Student: A tryptophan on a strand stands out in this site, which is otherwise made of arginine-rich loops and helical residues. The target is a YbhB/YbcL family Raf kinase inhibitor-like protein from an unclassified Caballeronia.

Target sequence: MTSADLRPNQPVQLALVFDQNDCKGGNRSPQLSWRGAPASTQSFAVTIFDPDAPGRGWWHWAVAGIPANVSQLPSNASASGVLRKMGAVESRNDFDIDGYAGPCPPPGKPHHYVITVYALNSSDLRLRQSSPSLMFEHEIRTTTIASAQLVVTYGR

Starting minibinder, 85 residues: GASEDEVHEFFNLHSKLVKKVEMGQEPDEKTVKKARKLAKKIKKEGPSSEESKEDLLFYLSVYGEEMMKDPEKYKEVRKIWLEVV

Predicted structure:
């Protein structure tokens, strides 16, 4: 997995940072590209997860229903409407917002943000627009046949 | 019975309350009221399909374990969770 907006193990640019909770970012979802999916792939999913947050971690973004002929998402895909046009759905994230919410960790140690693309063996997931992030994680886990990750950081 | 949409809405509302507690913040009263209303409906009517039942059991197991680690911290949100069980 690669991105025009992200560099592995580097801080997230302000344009992608959350725009609320005293974070003054642009809240733009990152451009993502992937390749090498198994031929049997029926759909893709994308998640962004902060494992360093308290409790079970923090879901920033979960997308499912990306068609098998799609191998990238443009910058700002979450807000632009392109995901809806391709038939994809987005979770209610852990900020209680539909779609993408960028990094906004408390002041202190930087957090890791794990971006994952999943190749799924089904295109018929039981997920809807605004379904809980936990349901996205569950459906994705049970149908994944391959995945790729990109890890970035952000601190303030 | 309670629809898949209603079960998922309960998950969203209740998980929002849990996140507030984990951050050391006071749960929003409006969200508490909505979550309790849905919890009572789910308890009374049950899930409307095997799929909704599976979703409900998955959610309850995930947060049941977390809240039992510190029952006093999660006291208010655990009450709502218990309404569904």
């Amino acid at each position: 997995m690669t991105s025009a907006d992200l560099r592995p193990n580097q801080p997230v640019q302000l344009a992608l940072v959350f725009d609320q909770n005293d974070c003054k970012g642009g809240n733009r979802s990152p451009q993502l590209s992937w390749r090498g999916a198994p031929a049997s792939t029926q759909s893709f999913a994308v998640t962004i997860f902060d494992p360093d947050a308290p409790g079970r971690g923090w879901w920033h973004w979960a997308v499912a229903g990306i068609p098998a002929n799609v191998s990238q998402l443009p910058s700002n895909a979450s807000a632009s409407g392109v995901l809806r046009k391709m038939g994809a759905v987005e979770s209610r994230n852990d900020f209680d917002i539909d779609g993408y919410a960028g990094p906004c960790p408390p002041p202190g140690k930087p957090h890791h943000y794990v971006i994952t693309v999943y190749a799924l063996n089904s295109s018929d997931l039981r997920l809807r627009q605004s379904s809980p992030s936990l349901m996205f994680e569950h459906e994705i886990r049970t149908t994944t046949i391959a995945s790729a990750q990109l890890v970035v950081t952000y601190g303030r | 019975g309670a629809s898949e949409d209603e079960v998922h809405e309960f998950f969203n509302l209740h998980s929002k309350l849990v996140k507030k507690v984990e951050m050391g913040q006071e749960p929003d009263e409006k969200t508490v009221k909505k979550a309790r209303k849905l919890a009572k409906k789910i308890k009374k009517e049950g899930p409307s399909s095997e799929e909704s039942k599976e979703d409900l059991l998955f959610y309850l197991s995930v947060y049941g374990e977390e809240m039992m680690k510190d029952p006093e911290k999660y006291k208010e949100v655990r009450k709502i969770w218990l309404e569904v069980v």

How do they meet?

Tutor: The binder's first helix reaches the target's Trp58, Asp94, Asp96 and Pro132, while its third lies against Leu134, Met135 and His138. Binder acids pair with the target's Arg126 and Arg128. All structures and binding effects here are computed, not measured.

Student: The first step changes the binder's histidine 8 to isoleucine, lysine 19 to arginine, serine 52 to aspartate and valine 62 to glutamine. What happens?

Tutor: Predicted binding is essentially unchanged, so the starting design remains the current lead. Arg19 still meets the target's Trp58 and Asp94 but loses lysine's hydrogen bond to the Gly57 backbone. Ile8 trades the target's Pro132 and Met135 for Arg128, which Asp52 also pairs with, and Gln62 keeps only Leu134. Gains and losses may cancel.

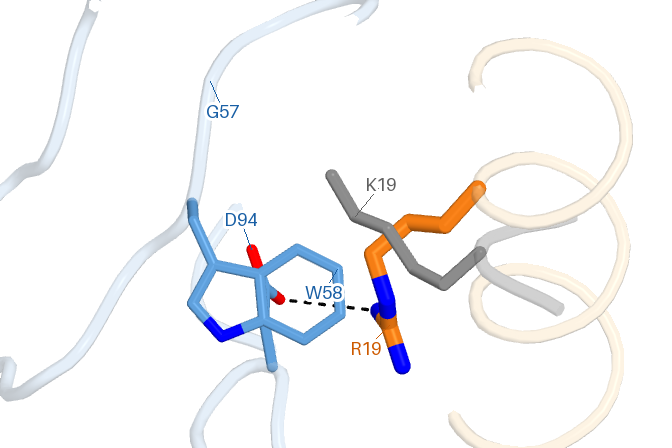
Lysine 19 to arginine near the target's Gly57, Trp58 and Asp94, with the old side chain gray, the new one orange and target residues blue. The close-ups each come from a single predicted structure, whose polar contacts are dashed; the description keeps to bonds found in a majority of the models.

Student: What about lysine 16 to threonine with glutamate 54 to leucine?

Tutor: The modelled interface deteriorates, and the binder cannot be placed reliably. Its Lys16 forms a salt bridge with the target's Asp96, which short, neutral threonine cannot reproduce. That is the likelier cost, since Glu54 has no stable contact.

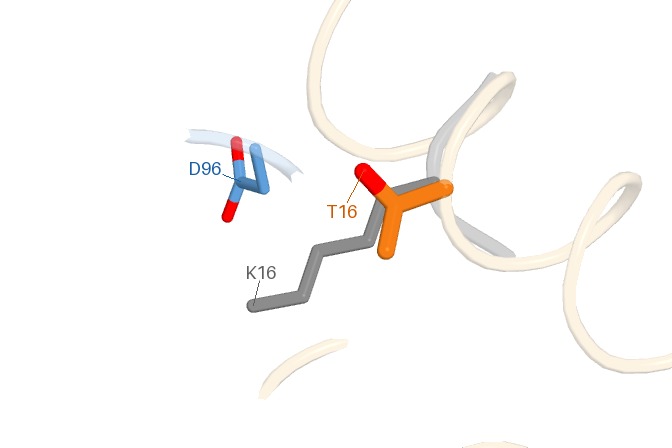
Lysine 16 to threonine beside the target's Asp96.

Student: And asparagine 12 to aspartate with glutamate 51 to aspartate?

Tutor: This pair is predicted to weaken binding, leaving the pose uncertain. In the current lead, Asn12 hydrogen-bonds to the target's Ser130 backbone, and Glu51 rests against Arg126. Aspartate lacks asparagine's donor group and glutamate's reach, so either substitution could be responsible.

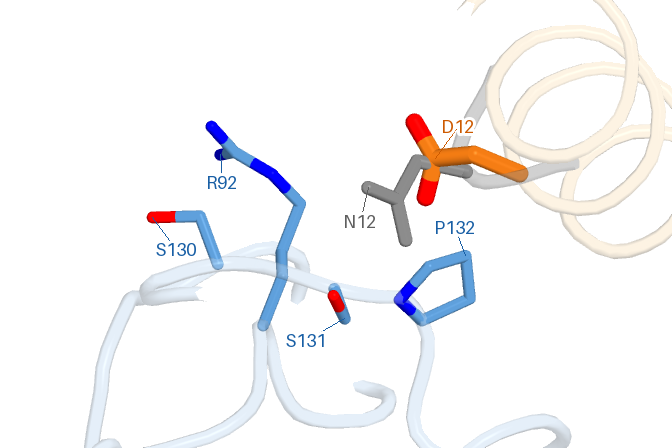
Asparagine 12 to aspartate near the target's Arg92, Ser130, Ser131 and Pro132.

Student: Next come tyrosine 63 to arginine and valine 84 to alanine.

Tutor: The modelled interface improves greatly, making this the current lead. Position 63 only grazes the target's Leu134 before and after, and position 84 makes no lasting contact. Elsewhere, the binder's Glu22 gains contact with the target's Pro54, and Glu66 with Arg56, but the contacts do not readily explain so large a gain.

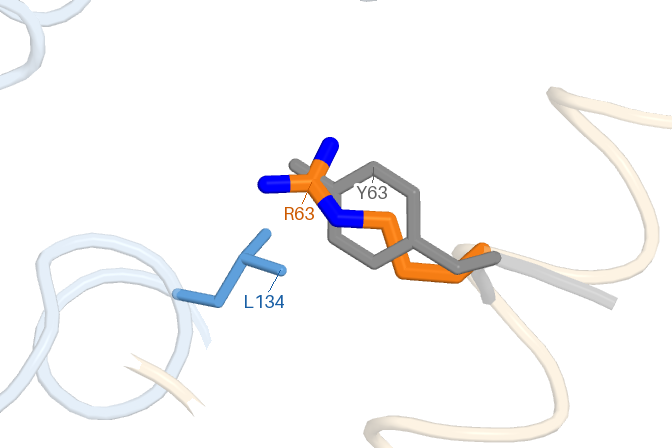
Tyrosine 63 to arginine beside the target's Leu134.

Student: From there, what of lysine 16 to arginine, glutamate 22 to lysine and glutamate 66 to aspartate?

Tutor: Predicted binding weakens sharply, with no trustworthy pose. Arginine preserves the charge facing the target's Asp96, but Lys22 puts a positive charge near the loop carrying the target's Arg56, and the shorter Asp66 may fall short of that arginine.

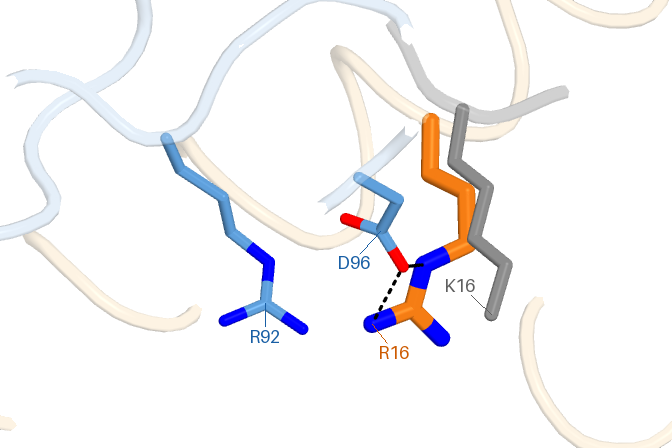
Lysine 16 to arginine near the target's Arg92 and Asp96.

Student: Suppose we change lysine 19 to tryptophan, phenylalanine 58 to asparagine and glutamate 66 to tyrosine.

Tutor: The modelled interface deteriorates badly, and the placement is unreliable. Tryptophan cannot form lysine's salt bridge with the target's Asp94. Asparagine removes the binder's ring from the target's Leu134 and His138, and tyrosine removes an acid beside Arg56. Any of these could matter.

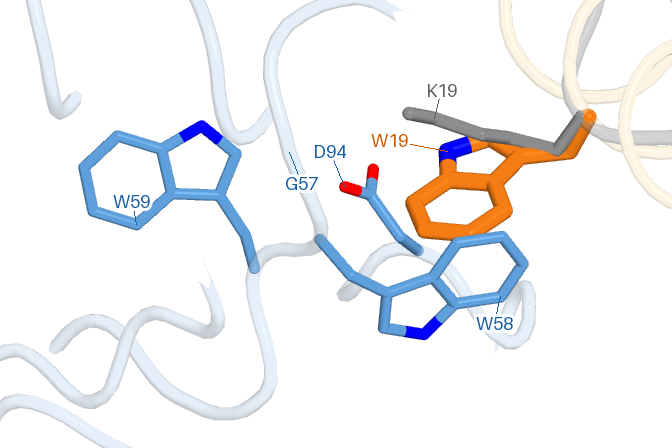
Lysine 19 to tryptophan near the target's Gly57, Trp58, Trp59 and Asp94, with the variant laid onto the earlier pose.

Student: How about lysine 19 to tryptophan, glutamate 22 to isoleucine, glutamate 51 to methionine and aspartate 55 to glycine?

Tutor: These are predicted to weaken binding greatly, and no dependable complex emerges. Besides losing lysine's charge, the binder gives up acids facing an arginine-rich surface, including Asp55, paired with the target's Arg126. Glycine may also loosen the third helix.

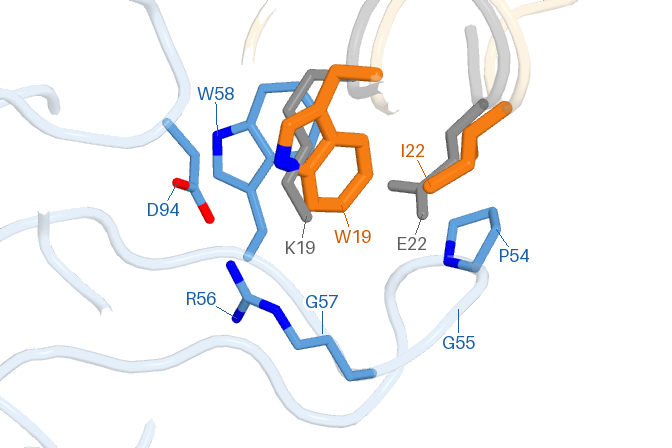
Lysine 19 to tryptophan and glutamate 22 to isoleucine near the target's Pro54 to Trp58 and Asp94.

Student: And lysine 19 to arginine, tyrosine 59 to isoleucine, glutamate 66 to histidine and lysine 73 to tryptophan?

Tutor: The modelled interface deteriorates steeply, leaving the binder's position in doubt. Arg19 appeared in the neutral first step, so suspicion also falls on removing Tyr59 from the target's Leu134 and Glu66 from Arg56. The binder's Lys73 has no regular contact to lose.

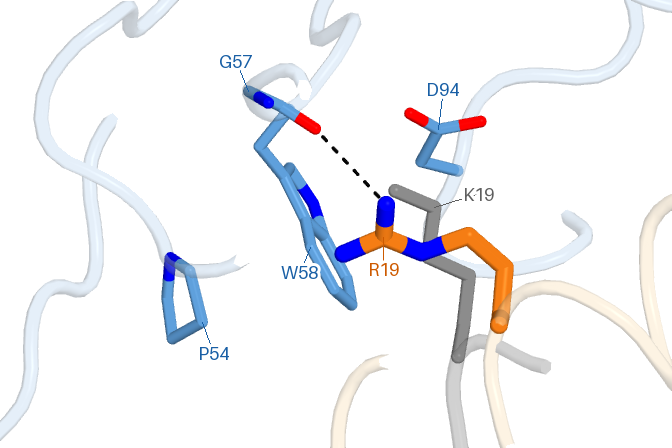
Lysine 19 to arginine near the target's Pro54, Gly57, Trp58 and Asp94.

Student: What do glutamate 22 to tyrosine and aspartate 55 to valine do?

Tutor: They are predicted to weaken binding severely, without a credible pose. Tyrosine puts a bulky ring by the target's Pro54, which may crowd that loop. Valine cannot pair with the target's Arg126 and is a poorer helix former than many residues.

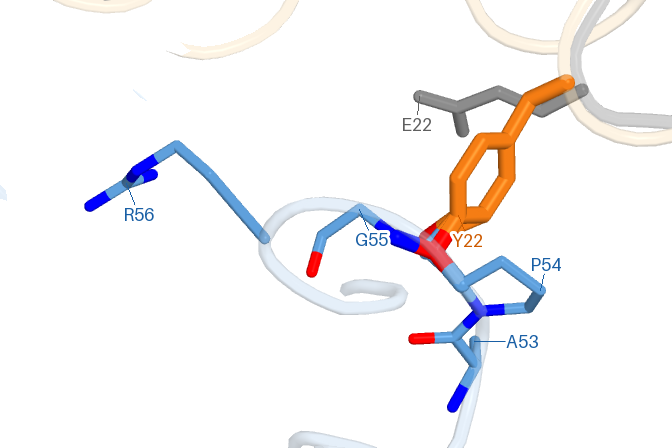
Glutamate 22 to tyrosine beside the target's Ala53, Pro54, Gly55 and Arg56.

Student: Then histidine 8 to glutamine with glutamate 22 to aspartate?

Tutor: The modelled interface improves, and both enter the current lead. Gln8 leaves the target's Pro132 to lie against Arg128 and hydrogen-bond to Ser131. Asp22 exchanges contact with the target's Pro54 for a salt bridge to Arg56, suggesting that the shorter acid suits this loop. The binder's Phe58 also gains the target's Arg126 and Glu139, so the credit is hard to assign.

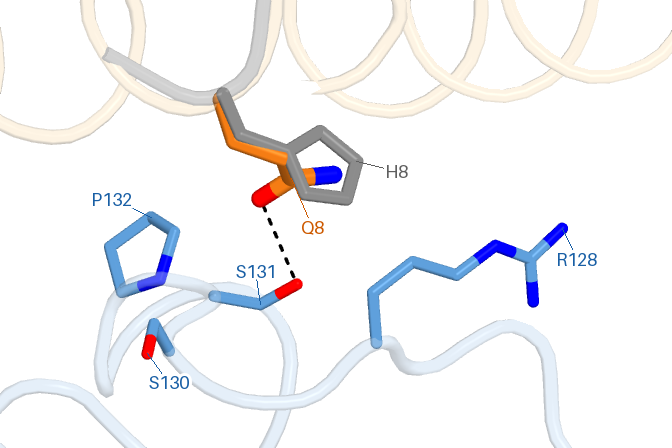
Histidine 8 to glutamine near the target's Arg128, Ser130, Ser131 and Pro132, with the old binder laid onto the new pose.

Student: Now take lysine 19 to glycine, glutamate 51 to histidine, tyrosine 59 to isoleucine and arginine 63 to histidine.

Tutor: Predicted binding weakens greatly, and the docking is uncertain. Glycine removes the side chain that meets the target's Gly57, Trp58 and Asp94. Isoleucine probably cannot cover the target's Pro132, Leu134 and Met135 as Tyr59 does. The binder's Glu51 and Arg63 seem to have less to lose.

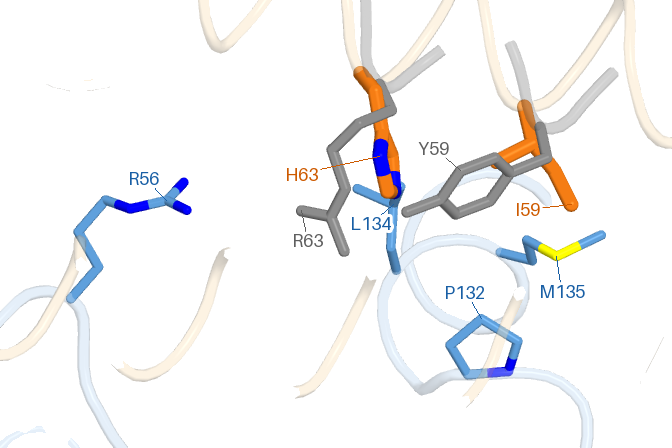
Tyrosine 59 to isoleucine and arginine 63 to histidine near the target's Arg56, Pro132, Leu134 and Met135, with the variant laid onto the earlier pose.

Student: What about asparagine 12 to aspartate with valine 62 to tyrosine?

Tutor: The modelled interface deteriorates heavily, with no settled arrangement. Val62 fits against the target's Leu134 and His138, where tyrosine may be too large. Asp12 features in a second setback, perhaps because its charge sits poorly by the target's Ser130 backbone.

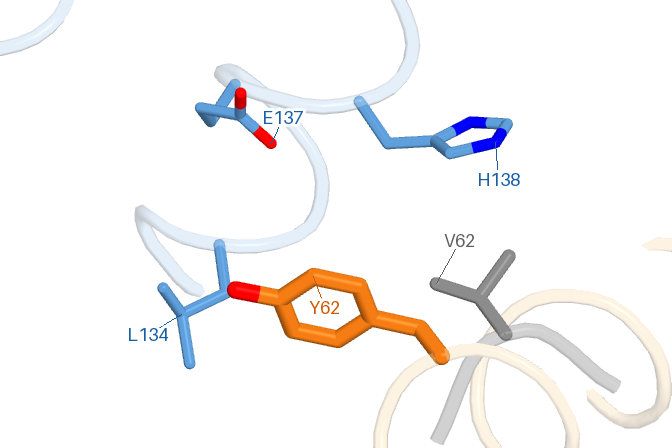
Valine 62 to tyrosine near the target's Leu134, Glu137 and His138.

Student: Consider glutamine 8 to histidine, phenylalanine 11 to methionine, asparagine 12 to leucine and leucine 17 to alanine.

Tutor: Together they are predicted to strengthen binding and become the current lead. Leu12 gives up the hydrogen bond to the target's Ser130 backbone but lies against Arg92 and Pro132, while the restored His8 now bonds to that backbone. This division of labour may help. Met11 only brushes the target's Pro132, and Ala17 stays clear. The binder's Asp22 also gains a hydrogen bond to the target's Arg56 backbone.

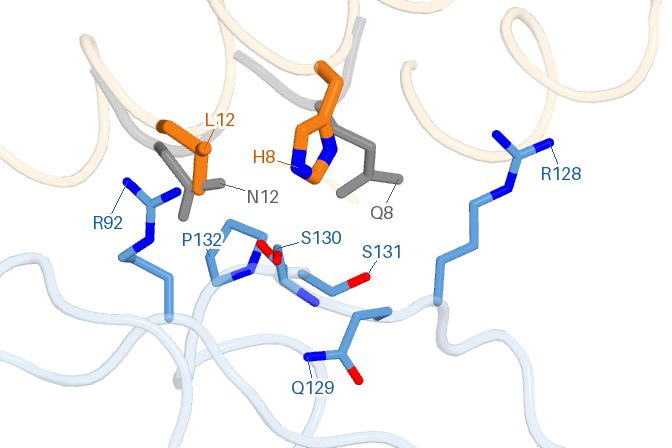
Glutamine 8 to histidine and asparagine 12 to leucine near the target's Arg92 and Arg128 to Pro132.

Student: And glutamate 51 to lysine, aspartate 55 to glutamine and tyrosine 74 to phenylalanine?

Tutor: The modelled interface deteriorates markedly, and the pose shifts. Both acids lose their salt bridges to the target's Arg128, with Lys51 now against Arg126 and Gln55 bonding to its backbone. Phe74 loses a faint contact with the target's Arg56, and His8 leaves Ser130. Reversing a charge beside arginines is a plausible cause.

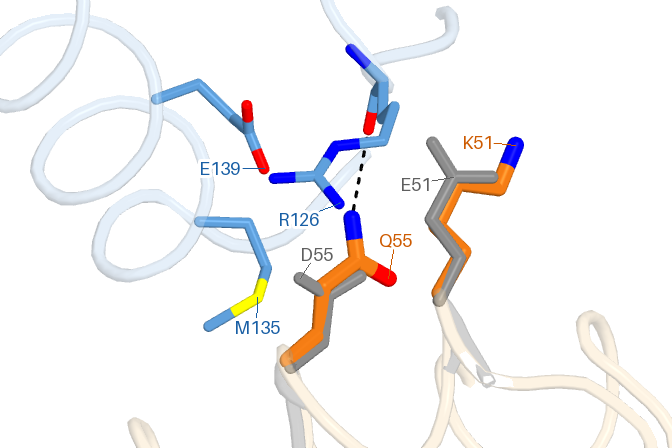
Aspartate 55 to glutamine and glutamate 51 to lysine near the target's Arg126, Met135 and Glu139, with the old binder laid onto the new pose.

Student: What follows from lysine 19 to arginine with aspartate 55 to serine?

Tutor: A large weakening of binding is predicted. Arg19 retains the target's Trp58 and Asp94 but loses the Gly57 hydrogen bond, and the nearby binder residue Asp22 loses its contacts with Gly55 and the Arg56 backbone. Ser55 replaces a salt bridge to the target's Arg128 with a hydrogen bond. Either region could account for it.

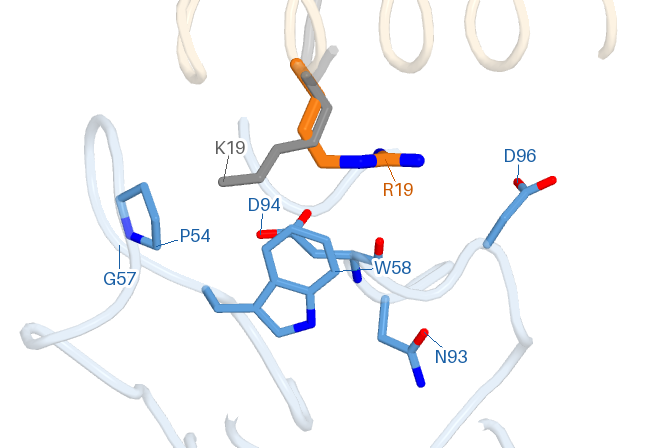
Lysine 19 to arginine near the target's Pro54, Gly57, Trp58, Asn93, Asp94 and Asp96.

Student: How do glutamate 4 to glutamine, serine 15 to phenylalanine and lysine 19 to asparagine fare?

Tutor: The modelled interface deteriorates drastically, and the pose is unresolved. Neutral amides cannot maintain the salt bridges to the target's Arg128 and Asp94. Phenylalanine may also crowd the target's Pro132, which Ser15 just skims.

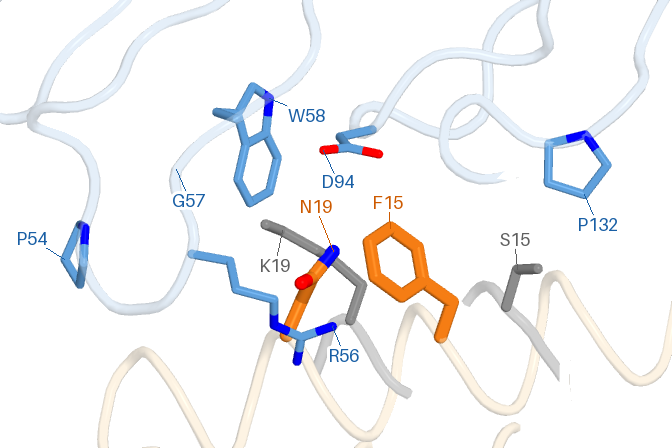
Lysine 19 to asparagine and serine 15 to phenylalanine near the target's Pro54, Arg56, Gly57, Trp58, Asp94 and Pro132.

Student: And aspartate 55 to serine, arginine 63 to alanine and glycine 64 to glutamine?

Tutor: These are predicted to strengthen binding, giving a new current lead. Ser55 loses the target's Arg128 and lightly touches Met135, while Ala63 and Gln64 make no steady contact. However, the binder's Glu65 gains a salt bridge to the target's Arg141, and Glu66 reaches Leu134. Replacing glycine may stabilize the helix. Asp55 is dispensable here, which points toward Arg19 in the earlier pairing with Ser55.

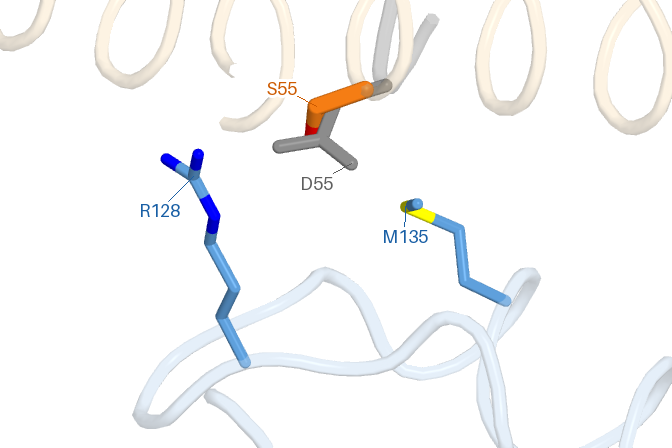
Aspartate 55 to serine near the target's Arg128 and Met135.

Student: What about leucine 12 to threonine with phenylalanine 58 to glutamine?

Tutor: The modelled interface deteriorates. Thr12 keeps the target's Arg92 but loses Pro132, and His8 loses its bond to Ser130. Gln58 hydrogen-bonds to the target's Glu139 and Leu125 backbone but gives up phenylalanine's contacts with Arg126 and His138. The new polar bonds apparently do not repay the lost packing.

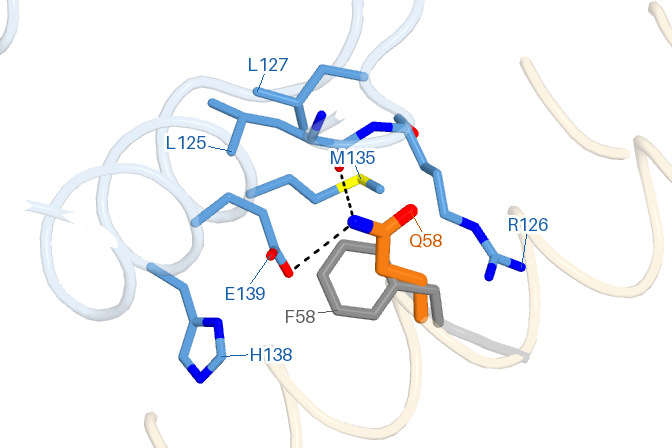
Phenylalanine 58 to glutamine near the target's Leu125, Arg126, Leu127, Met135, His138 and Glu139.

Student: Which design comes out best, and what does this target want?

Tutor: The best is the lead that gained Ser55, Ala63 and Gln64, and it also carries Met11, Leu12, Ala17, Asp22 and Ala84. Its modelled interface is confident and greatly improved over the start.

Final sequence: GASEDEVHEFMLLHSKAVKKVDMGQEPDEKTVKKARKLAKKIKKEGPSSEESKESLLFYLSVAQEEMMKDPEKYKEVRKIWLEAV

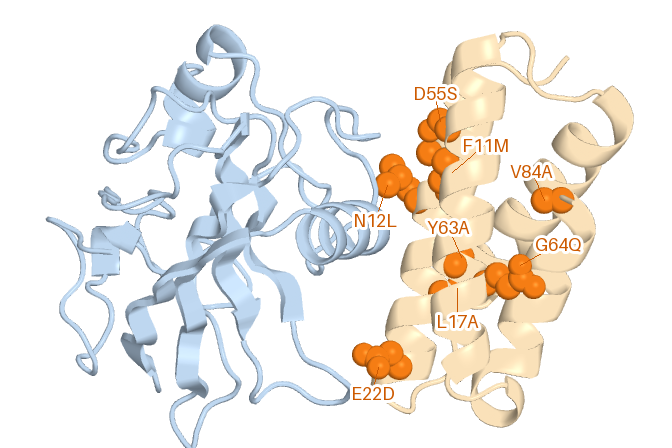
The final complex, with the target pale blue, the binder pale orange and side chains that differ from the start as orange spheres.

Tutor: On the binder's first helix, the predictions favor lysine at 19, bridging the target's Asp94 while meeting Trp58 and the Gly57 backbone, and lysine at 16 opposite Asp96. They favor a short acid at 22 for the target's Arg56, a hydrogen-bonding residue at 8 by Ser130, and leucine at 12 against Pro132.

On the third helix, they favor aromatic rings at 58 and 59 and a compact valine at 62, covering the target's Pro132, Leu134, Met135 and His138. Glutamates at 65 and 66 suit the target's Arg141 and Arg56, while binder position 55 can be small and neutral.

Substitutions always came in groups, so each preference is an inference. With that caution, the predictions argue against replacing the binder's Lys19, placing positive charge at 22 or 51, aspartate at 12, bulky rings at 15, 22 or 62, and removing the rings at 58 and 59.